Designing an antibody Fv against a type II secretory pathway component

The target, a type II secretory pathway component from the Stutzerimonas stutzeri subgroup (possibly a single domain): MTAAVERQAPATLHLQAIFRGAQSARAVLNGQSLRVGDTLADARVLAINTNSVLIERDGQQQTLRLVAPIITPSQVRP

The starting Fv, numbered sequentially along each chain: VH: QVQLVQSGAEVKKPGASVKVSCKASGYTSTNYFIGWFRQAPGQGLEWIGDIFFLMGVTNYNEIFKGKATMTADTSTNTAYMELSSLRSEDTAVYYCSRDEDDSDIDYWGQGTLVTVSS VL: DIQMTQRPDSLSASVGDRVTMSCKSSQSLYVKYEKKNYLTWYQQKPGQPPKLLIYWADKLVSGVPDRFSGSGSGTDFTFTISSLQPEDIATYYCQNALTTTTTFGQGTKVEIK

Folding the sequences together gives this model.
């Protein structure tokens, strides 16, 4: 193929929470609750670990880690 | 100890709606999901959906999409599940459960009987 | 959806008997990257909510008596009561804890002869 193929950047996945309880394990990615085997934005969840989530996207594995929430409270400086 | 207390039994006519509450007592400092289930008389358990309490993120059983609506009120530690367009087949005991992060203990409400009859 | 099938539908046994029941899933519940089977077992006594006994197929919940156990992998799971007690009269449910749409077996009712 001689034409350049412009690839759209895949949606950035933000790991917002990990949940590991007796009834289920879940990860919250981009505001959605996912279990192992679920997909979001062409990424499939392979494992939900204590502090990270393993995904597969385009045949490549990637480890997502919890990002500290960016809290923007209303602060009024004196 | 965490306890889940559900609202009382309801008798409804077909076509009405019902809103069942599930209030947690005791302190909680962990992430948790509130699950909603039902059990028709003499039948097994059926999962309706769940909600990540602090974030409000929901998952619904496909057969309850458009019929069930789950919400959470963090200021009162109360989860709600509303069923619309009630039919006689919706007669069941409705349960909430709480699945705790990093714990092997879950909690269940006492159940709420919803009876739909003409 | 993953379908869960329990056998038998009911059983009757004497106090002290070893009781077993099976649960089969239509798809594997094994997650190789975690080396875990996402299968739970619940006990439900008449007039009560369910009680979680076993998670990840073979992990006993804290405080649950050790006469209860679970085993199996993939699609085939077994729940065992090593010595049946009168307070174990209940219906036992297996549950798919893997997929978002969670599903239950139809239950196995345990009675005392």
């Amino acid at each position: 193929m001689t034409a350049a193929v412009e690839r759209q950047a895949p949606a950035t996945l933000h790991l917002q929470a990990i949940f590991r309880g007796a009834q289920s394990a879940r990860a919250v990615l981009n505001g959605q609750s996912l279990r192992v085997g679920d997909t979001l934005a062409d990424a499939r969840v392979l494992a939900i670990n204590t502090n990270s989530v393993l995904i597969e996207r385009d045949g490549q594995q990637q480890t997502l880690r919890l990002v500290a929430p960016i809290i923007t409270p209303s602060q009024v400086r004196p | 100890q965490v306890q889940l207390v559900q609202s009382g039994a309801e008798v409804k006519k077909p076509g009405a709606s019902v809103k069942v509450s599930c209030k947690a007592s005791g302190y909680t400092s962990t992430n948790y999901f509130i699950g909603w289930f039902r059990q028709a008389p003499g039948q097994g358990l059926e999962w309706i959906g769940d909600i990540f309490f602090l974030m409000g993120v929901t998952n619904y059983n496909e057969i309850f999409k458009g019929k069930a609506t789950m919400t959470a009120d963090t200021s009162t530690n109360t989860a709600y599940m509303e069923l619309s367009s009630l039919r006689s087949e919706d007669t069941a005991v409705y349960y909430c459960s709480r699945d705790e992060d990093d714990s092997d203990i879950d909690y269940w409400g006492q159940g709420t009987l919803v009876t739909v009859s003409s | 959806d993953i379908q869960m099938t329990q056998r038998p539908d009911s059983l009757s046994a004497s106090v002290g008997d070893r009781v077993t029941m099976s649960c089969k899933s239509s798809q594997s519940l094994y997650v190789k990257y975690e080396k875990k089977n996402y299968l739970t077992w619940y006990q439900q006594k008449p007039g009560q909510p369910p009680k979680l006994l076993i998670y990840w197929a073979d992990k006993l919940v804290s405080g649950v008596p050790d006469r209860f156990s679970g085993s199996g992998s993939g699609t085939d799971f077994t729940f065992t009561i090593s010595s049946l007690q009168p307070e174990d009269i209940a219906t036992y449910y297996c549950q798919n804890a893997l997929t978002t749409t969670t599903t239950f077996g139809q239950g196995t009712k345990v009675e005392i002869k």

All structures and binding outcomes here are computed predictions, not assay results.

How does VL L98M affect recognition of the target?

Result: Predicted recognition is essentially the same, so the starting design remains the baseline. In CDR-L3, VL Leu98 rests against the target's Val36, whereas methionine only grazes Arg35 and Val36. This contact appears to tolerate some loosening.

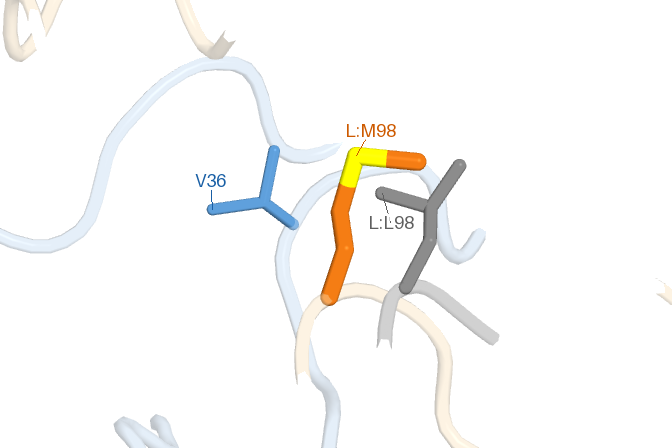
VL L98M beside target Val36, with the old side chain gray, the new one orange and the target's residues blue. Each close-up shows one of several predicted models, with close polar atoms joined by dashes; the text follows the consensus of the predictions, so the two can differ.

Briefly: VH N31V/D102G/S103Y with VL T102V, and binding?

Result: The prediction is weaker binding. In CDR-H3, VH positions 102 and 103 keep their backbone hydrogen bonds to target Arg20 and Ala22, and both new valines remain peripheral. VH Asp99 gains contact with target Ala22 but loses a hydrogen bond to Ser24. The contacts single out no one replacement.

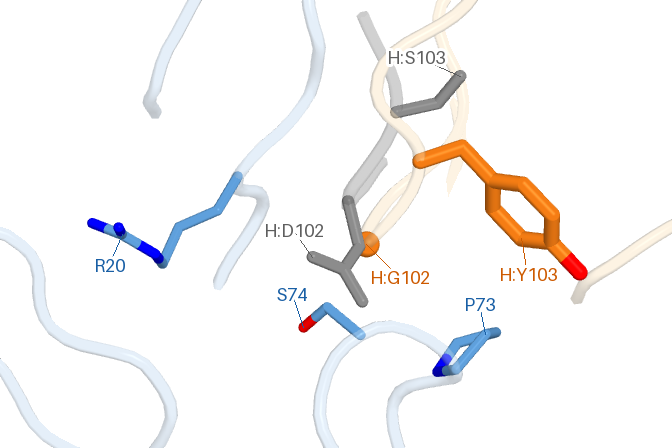
VH D102G/S103Y with target Arg20, Pro73 and Ser74.

Should VH Y32T/F33A/D101E with VL Y55L be avoided?

Result: Yes, predicted binding drops. In CDR-H1, VH Phe33 lies against target Phe19, Arg26 and Ser33, but alanine reaches only Phe19. The longer VH Glu101 loses the aspartate's hydrogen bond to the target's Arg20 backbone. Either loss could contribute, while the other replacements keep their contacts.

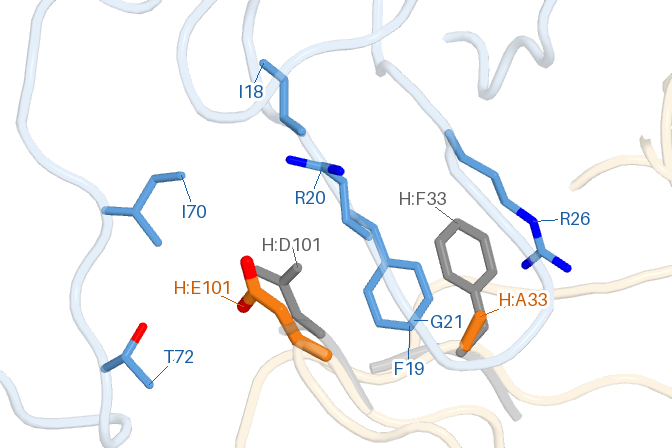
VH F33A/D101E with target Phe19, Arg20 and Arg26.

What does VL T99G do to recognition?

Result: Modelled recognition improves, and this variant becomes the baseline. In CDR-L3, the backbone of VL Thr99 bonds to target Arg35; glycine instead pairs with the Val36 backbone. VL Thr100 adds a backbone hydrogen bond to target Asp38, and VL Tyr38 moves from Ala25 to Val36. Glycine's flexibility probably lets the loop settle more closely.

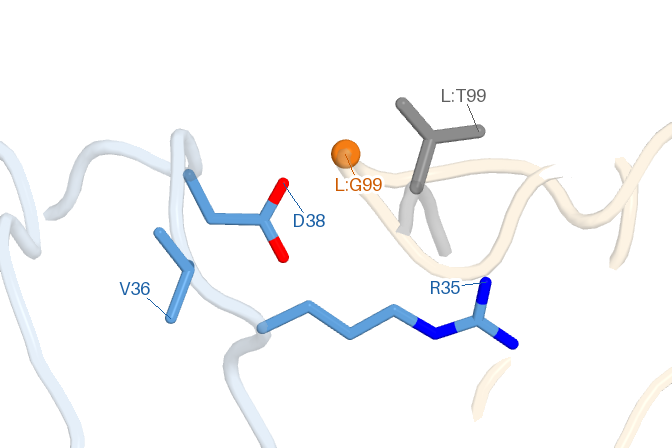
VL T99G with target Arg35, Val36 and Asp38.

In short, does VH E100D change binding?

Result: No effect is predicted, and the baseline stays. Both acids at this CDR-H3 position merely brush the target from Phe19 to Ala22, so shortening the side chain probably has little to disturb.

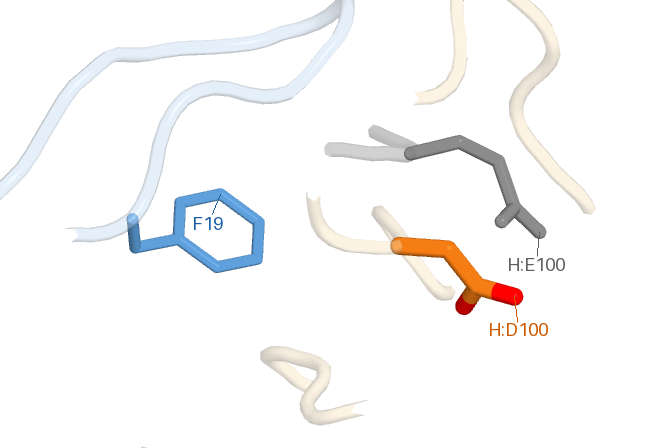
VH E100D near target Phe19.

Should VH Y32M/D99Q/D106L with VL L98K be avoided?

Result: Yes, binding is expected to fall. VH Gln99 loses the hydrogen bond to the target's Ala22 backbone, and VH Leu106 cannot bond to Gln23 as aspartate does. VL Lys98 hardly reaches target Val36, and VH Asp50 loses its salt bridge to Arg35. Removing acids and adding a lysine plausibly suits this arginine-rich surface poorly.

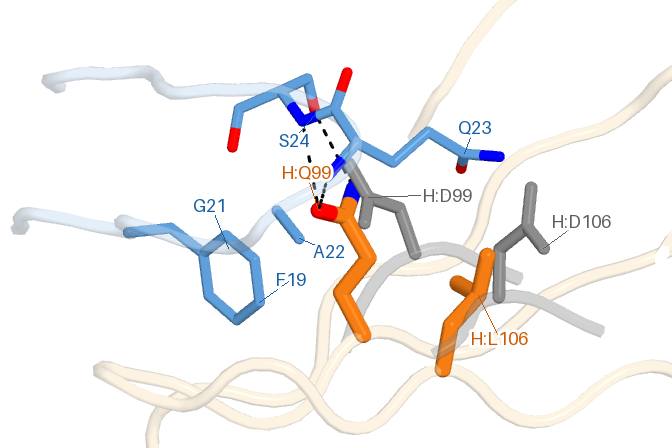
VH D99Q/D106L with the target's Gly21 to Ser24 loop and Phe19.

How well is the target recognised with VH D50Y?

Result: Predicted recognition suffers greatly. In CDR-H2, VH Asp50 forms salt bridges with target Arg26 and Arg35. Tyrosine leans on Arg26 and hydrogen-bonds to Gln23, but offers no charge. The lost salt bridges are the likely cause, though bulk could also matter.

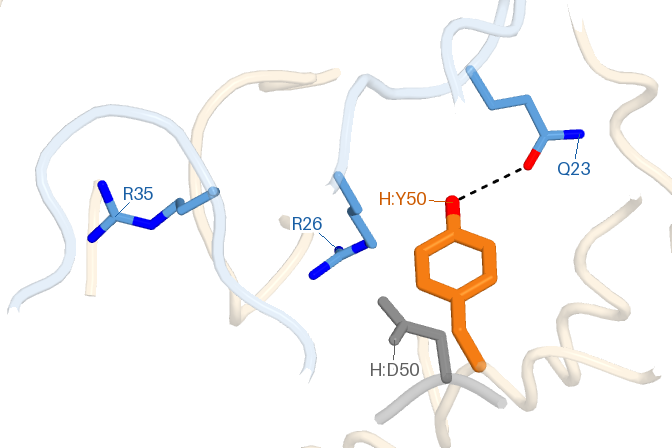
VH D50Y with target Gln23, Arg26 and Arg35.

Briefly: VH Y32N/D50P/D101W/S103D and binding?

Result: Modelled binding is severely impaired. VH Pro50 forms no salt bridges, VH Trp101 gives up target Phe19 and the Arg20 backbone bond, and VH Asp103 loses the bond to Ala22. The antibody shifts on the target. New salt bridges from VH Asp99 to Arg26 and VH Asp102 to Arg77 apparently cannot compensate.

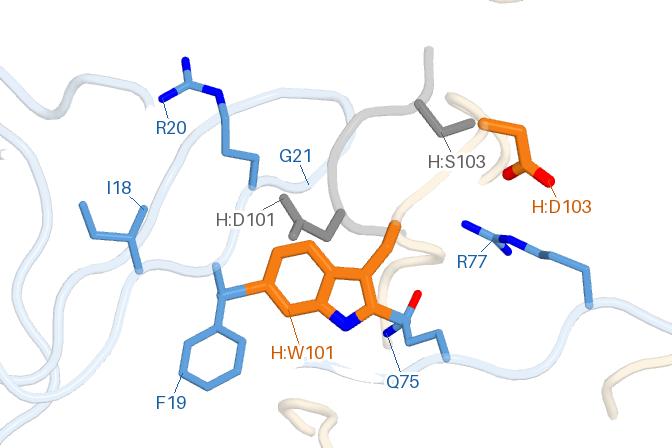
VH D101W/S103D with target Phe19, Arg20, Gln75 and Arg77.

Should VH F33V be avoided?

Result: Not necessarily; it is predicted to be neutral, and the baseline stays. Valine keeps target Phe19 but lets go of Arg26 and Ser33, while VH Phe52 gains contact with Phe19. The ring seems dispensable, perhaps because this neighbour compensates.

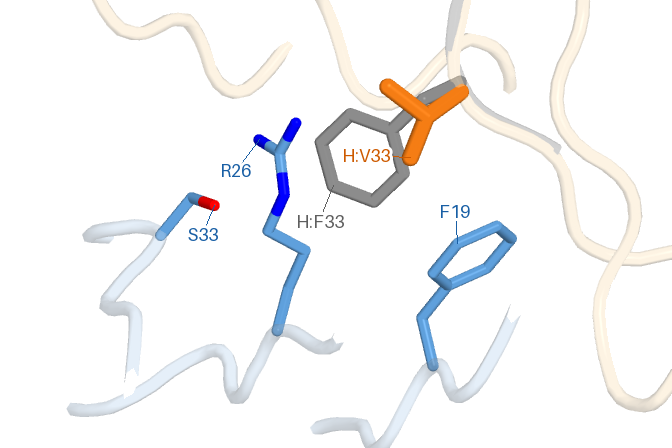
VH F33V with target Phe19, Arg26 and Ser33.

What happens to recognition with VH S97Y/D102N/D104N and VL Y33W?

Result: Computed recognition falls sharply. VH Tyr97 presses against target Gln23 without serine's hydrogen bond. In CDR-L1, VL Trp33 still covers target Leu46 and Leu54 but loses tyrosine's bond to Gln61. The asparagines preserve their contacts while stripping negative charge from CDR-H3. Crowding, lost bonds and charge may all contribute.

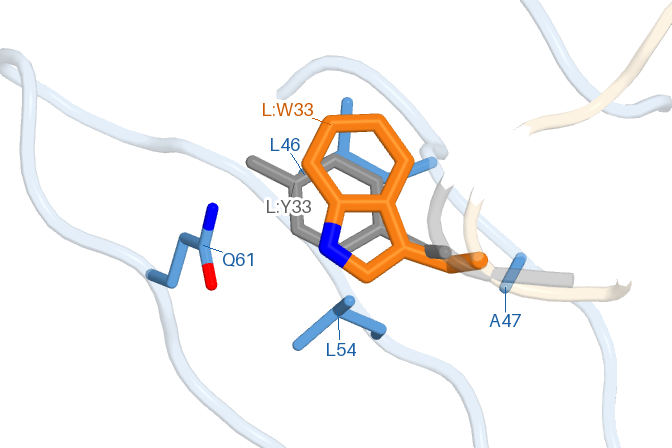
VL Y33W with target Leu46, Leu54 and Gln61.

In short, how does binding fare with VH D101N and VL Y33H/E34Q/A97E?

Result: It is predicted to weaken. The first three replacements keep their contacts, and VL Glu97 adds one with target Gln23. VL Thr102 trades its hydrogen bond to target Arg35 for simple packing. These modest differences do not clearly explain the decline.

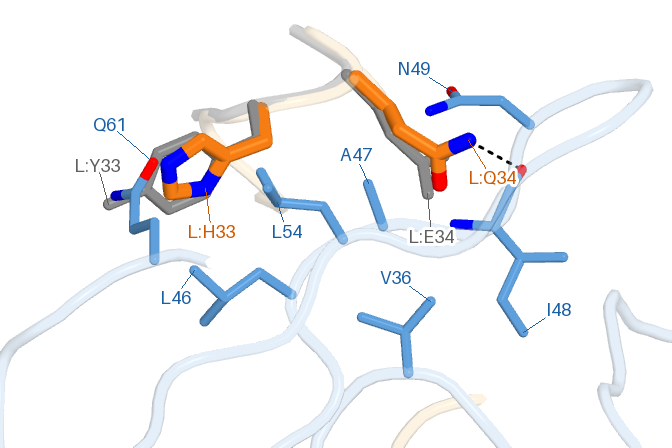
VL Y33H/E34Q with target Leu46, Ile48, Leu54 and Gln61.

Should VH D50N be avoided?

Result: Yes, predicted binding drops steeply. Asparagine is nearly aspartate's size, yet it loses the salt bridges to target Arg26 and Arg35 and only skims Arg26. With the tyrosine and proline variants, this points strongly to a need for negative charge here.

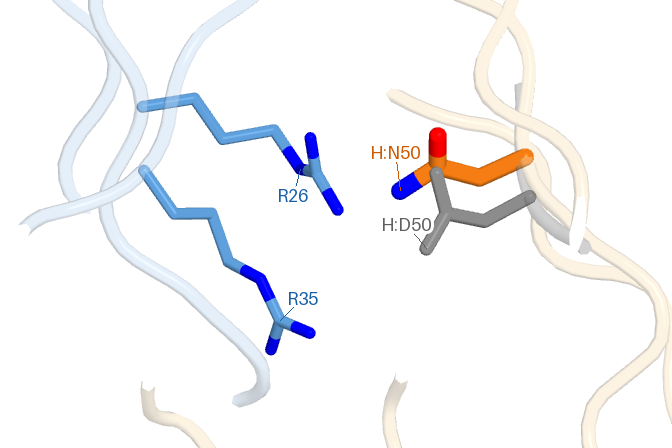
VH D50N with target Arg26 and Arg35.

How do VH D99E/E100D and VL V31A/T101P affect recognition?

Result: Predicted recognition improves, and all four replacements enter the baseline. The longer VH Glu99 forms a salt bridge with target Arg26, giving up bonds to the Ala22 to Ser24 backbone but still bonding to Gln23 and Ser24. VL Ala31 loosens its hold on target Val36, and VL Pro101 has no steady contact. The salt bridge is a plausible explanation, particularly as VH E100D alone is neutral, but no variant isolates it.

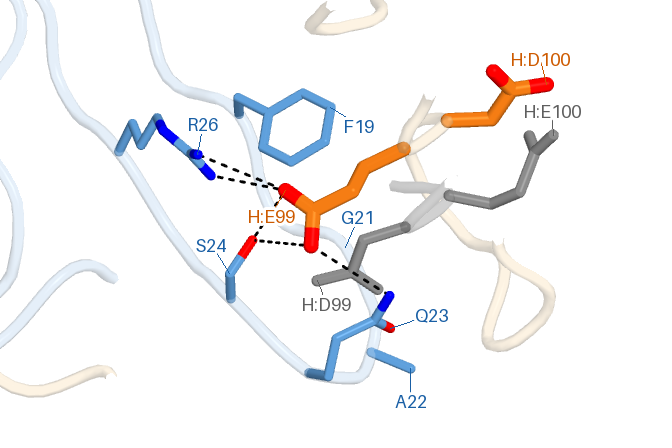
VH D99E/E100D with target Phe19, Gln23, Ser24 and Arg26.

Briefly: VH T30N and binding?

Result: The prediction is essentially unchanged, as is the baseline. Neither residue at this CDR-H1 position makes lasting contact with the target.

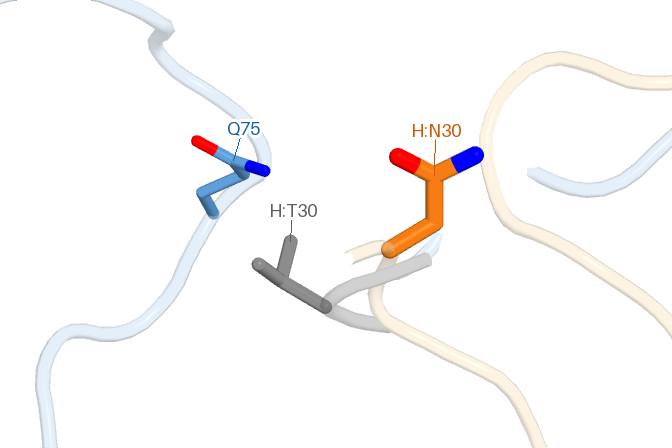
VH T30N with target Gln75.

Should VH F33H/V57T with VL A97G/G99L be avoided?

Result: Yes, modelled binding declines. VH His33 adds a hydrogen bond to target Arg26, VH Thr57 stays against Gln32 and Ser33, and VL Gly97 remains marginal. VL Leu99 meets target Gly37 but loses the backbone pairing with Val36. That fits a preference for glycine, although the other replacements may contribute.

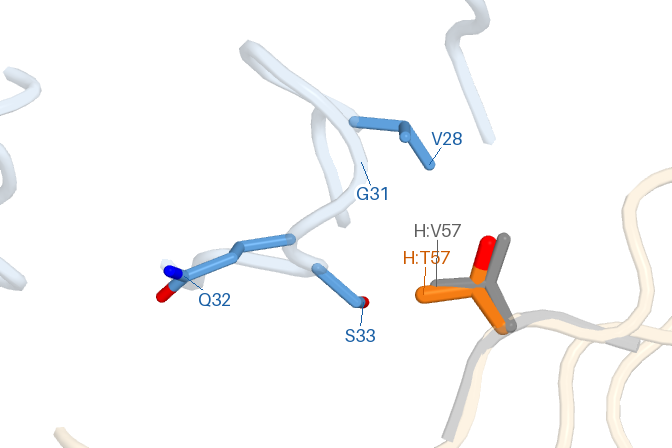
VH V57T with target Val28, Gly31, Gln32 and Ser33.

What is the effect on recognition of VH Y27L/T28A/D106S with VL E34R?

Result: Recognition is expected to suffer. The VH positions have little or no target contact. In CDR-L1, VL Arg34 exchanges glutamate's bond to the target's Ile48 backbone for one to Asn49, and brings positive charge close to Arg20. Repulsion is a reasonable but unproven explanation.

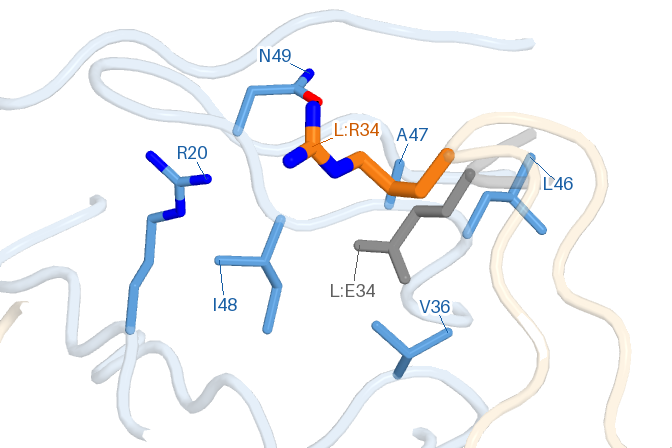
VL E34R with target Arg20, Ala47, Ile48 and Asn49.

In short, what does VL L98M do to binding on the current baseline?

Result: No effect is predicted, so leucine stays. Here methionine sits against target Val36 just as leucine does, suggesting that either hydrophobic side chain serves.

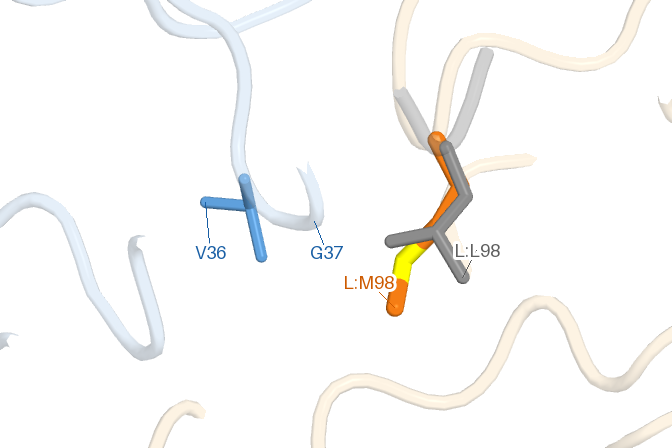
VL L98M with target Val36 and Gly37.

The best design carries VH D99E/E100D and VL V31A/T99G/T101P. It is predicted to bind far better than the start, with a confidently modelled interface.

Its sequence: VH: QVQLVQSGAEVKKPGASVKVSCKASGYTSTNYFIGWFRQAPGQGLEWIGDIFFLMGVTNYNEIFKGKATMTADTSTNTAYMELSSLRSEDTAVYYCSREDDDSDIDYWGQGTLVTVSS VL: DIQMTQRPDSLSASVGDRVTMSCKSSQSLYAKYEKKNYLTWYQQKPGQPPKLLIYWADKLVSGVPDRFSGSGSGTDFTFTISSLQPEDIATYYCQNALGTPTTFGQGTKVEIK

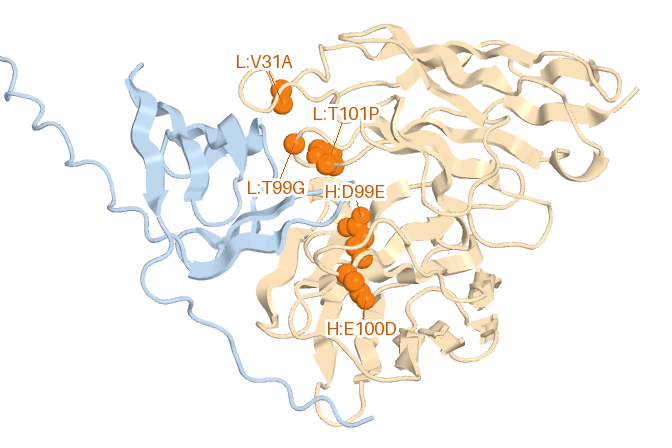
The final complex, with the target pale blue, the binder pale orange and side chains that differ from the start as orange spheres.

Above all, the predictions favor acids facing the target's arginines. VH Asp50 pairs with Arg26 and Arg35, and every variant replacing it fares far worse. VH Glu99 also reaches Arg26, though its individual benefit is inferred.

They also favor close backbone contact. VL Gly99 pairs with target Val36, beside VL Thr100 bonding to Asp38, while VH Asp101, Asp102 and Ser103 hold the backbone at target Arg20 and Ala22. Hydrophobic side chains complete the interface: VH Phe33 on target Phe19, VH Phe52 and Met55 on Val28, VL Leu98 on Val36, and VL Tyr33 on Leu46 and Leu54, with its hydroxyl reaching Gln61.

The models tolerate valine at VH 33, methionine at VL 98, asparagine at VH 30 and either acid at VH 100. They argue most clearly against losing the charge at VH 50. More tentatively, since the evidence comes from combined replacements, they disfavor removing CDR-H3 acids, putting bulk at VH 97 or VL 99, and adding positive charge near target Arg20.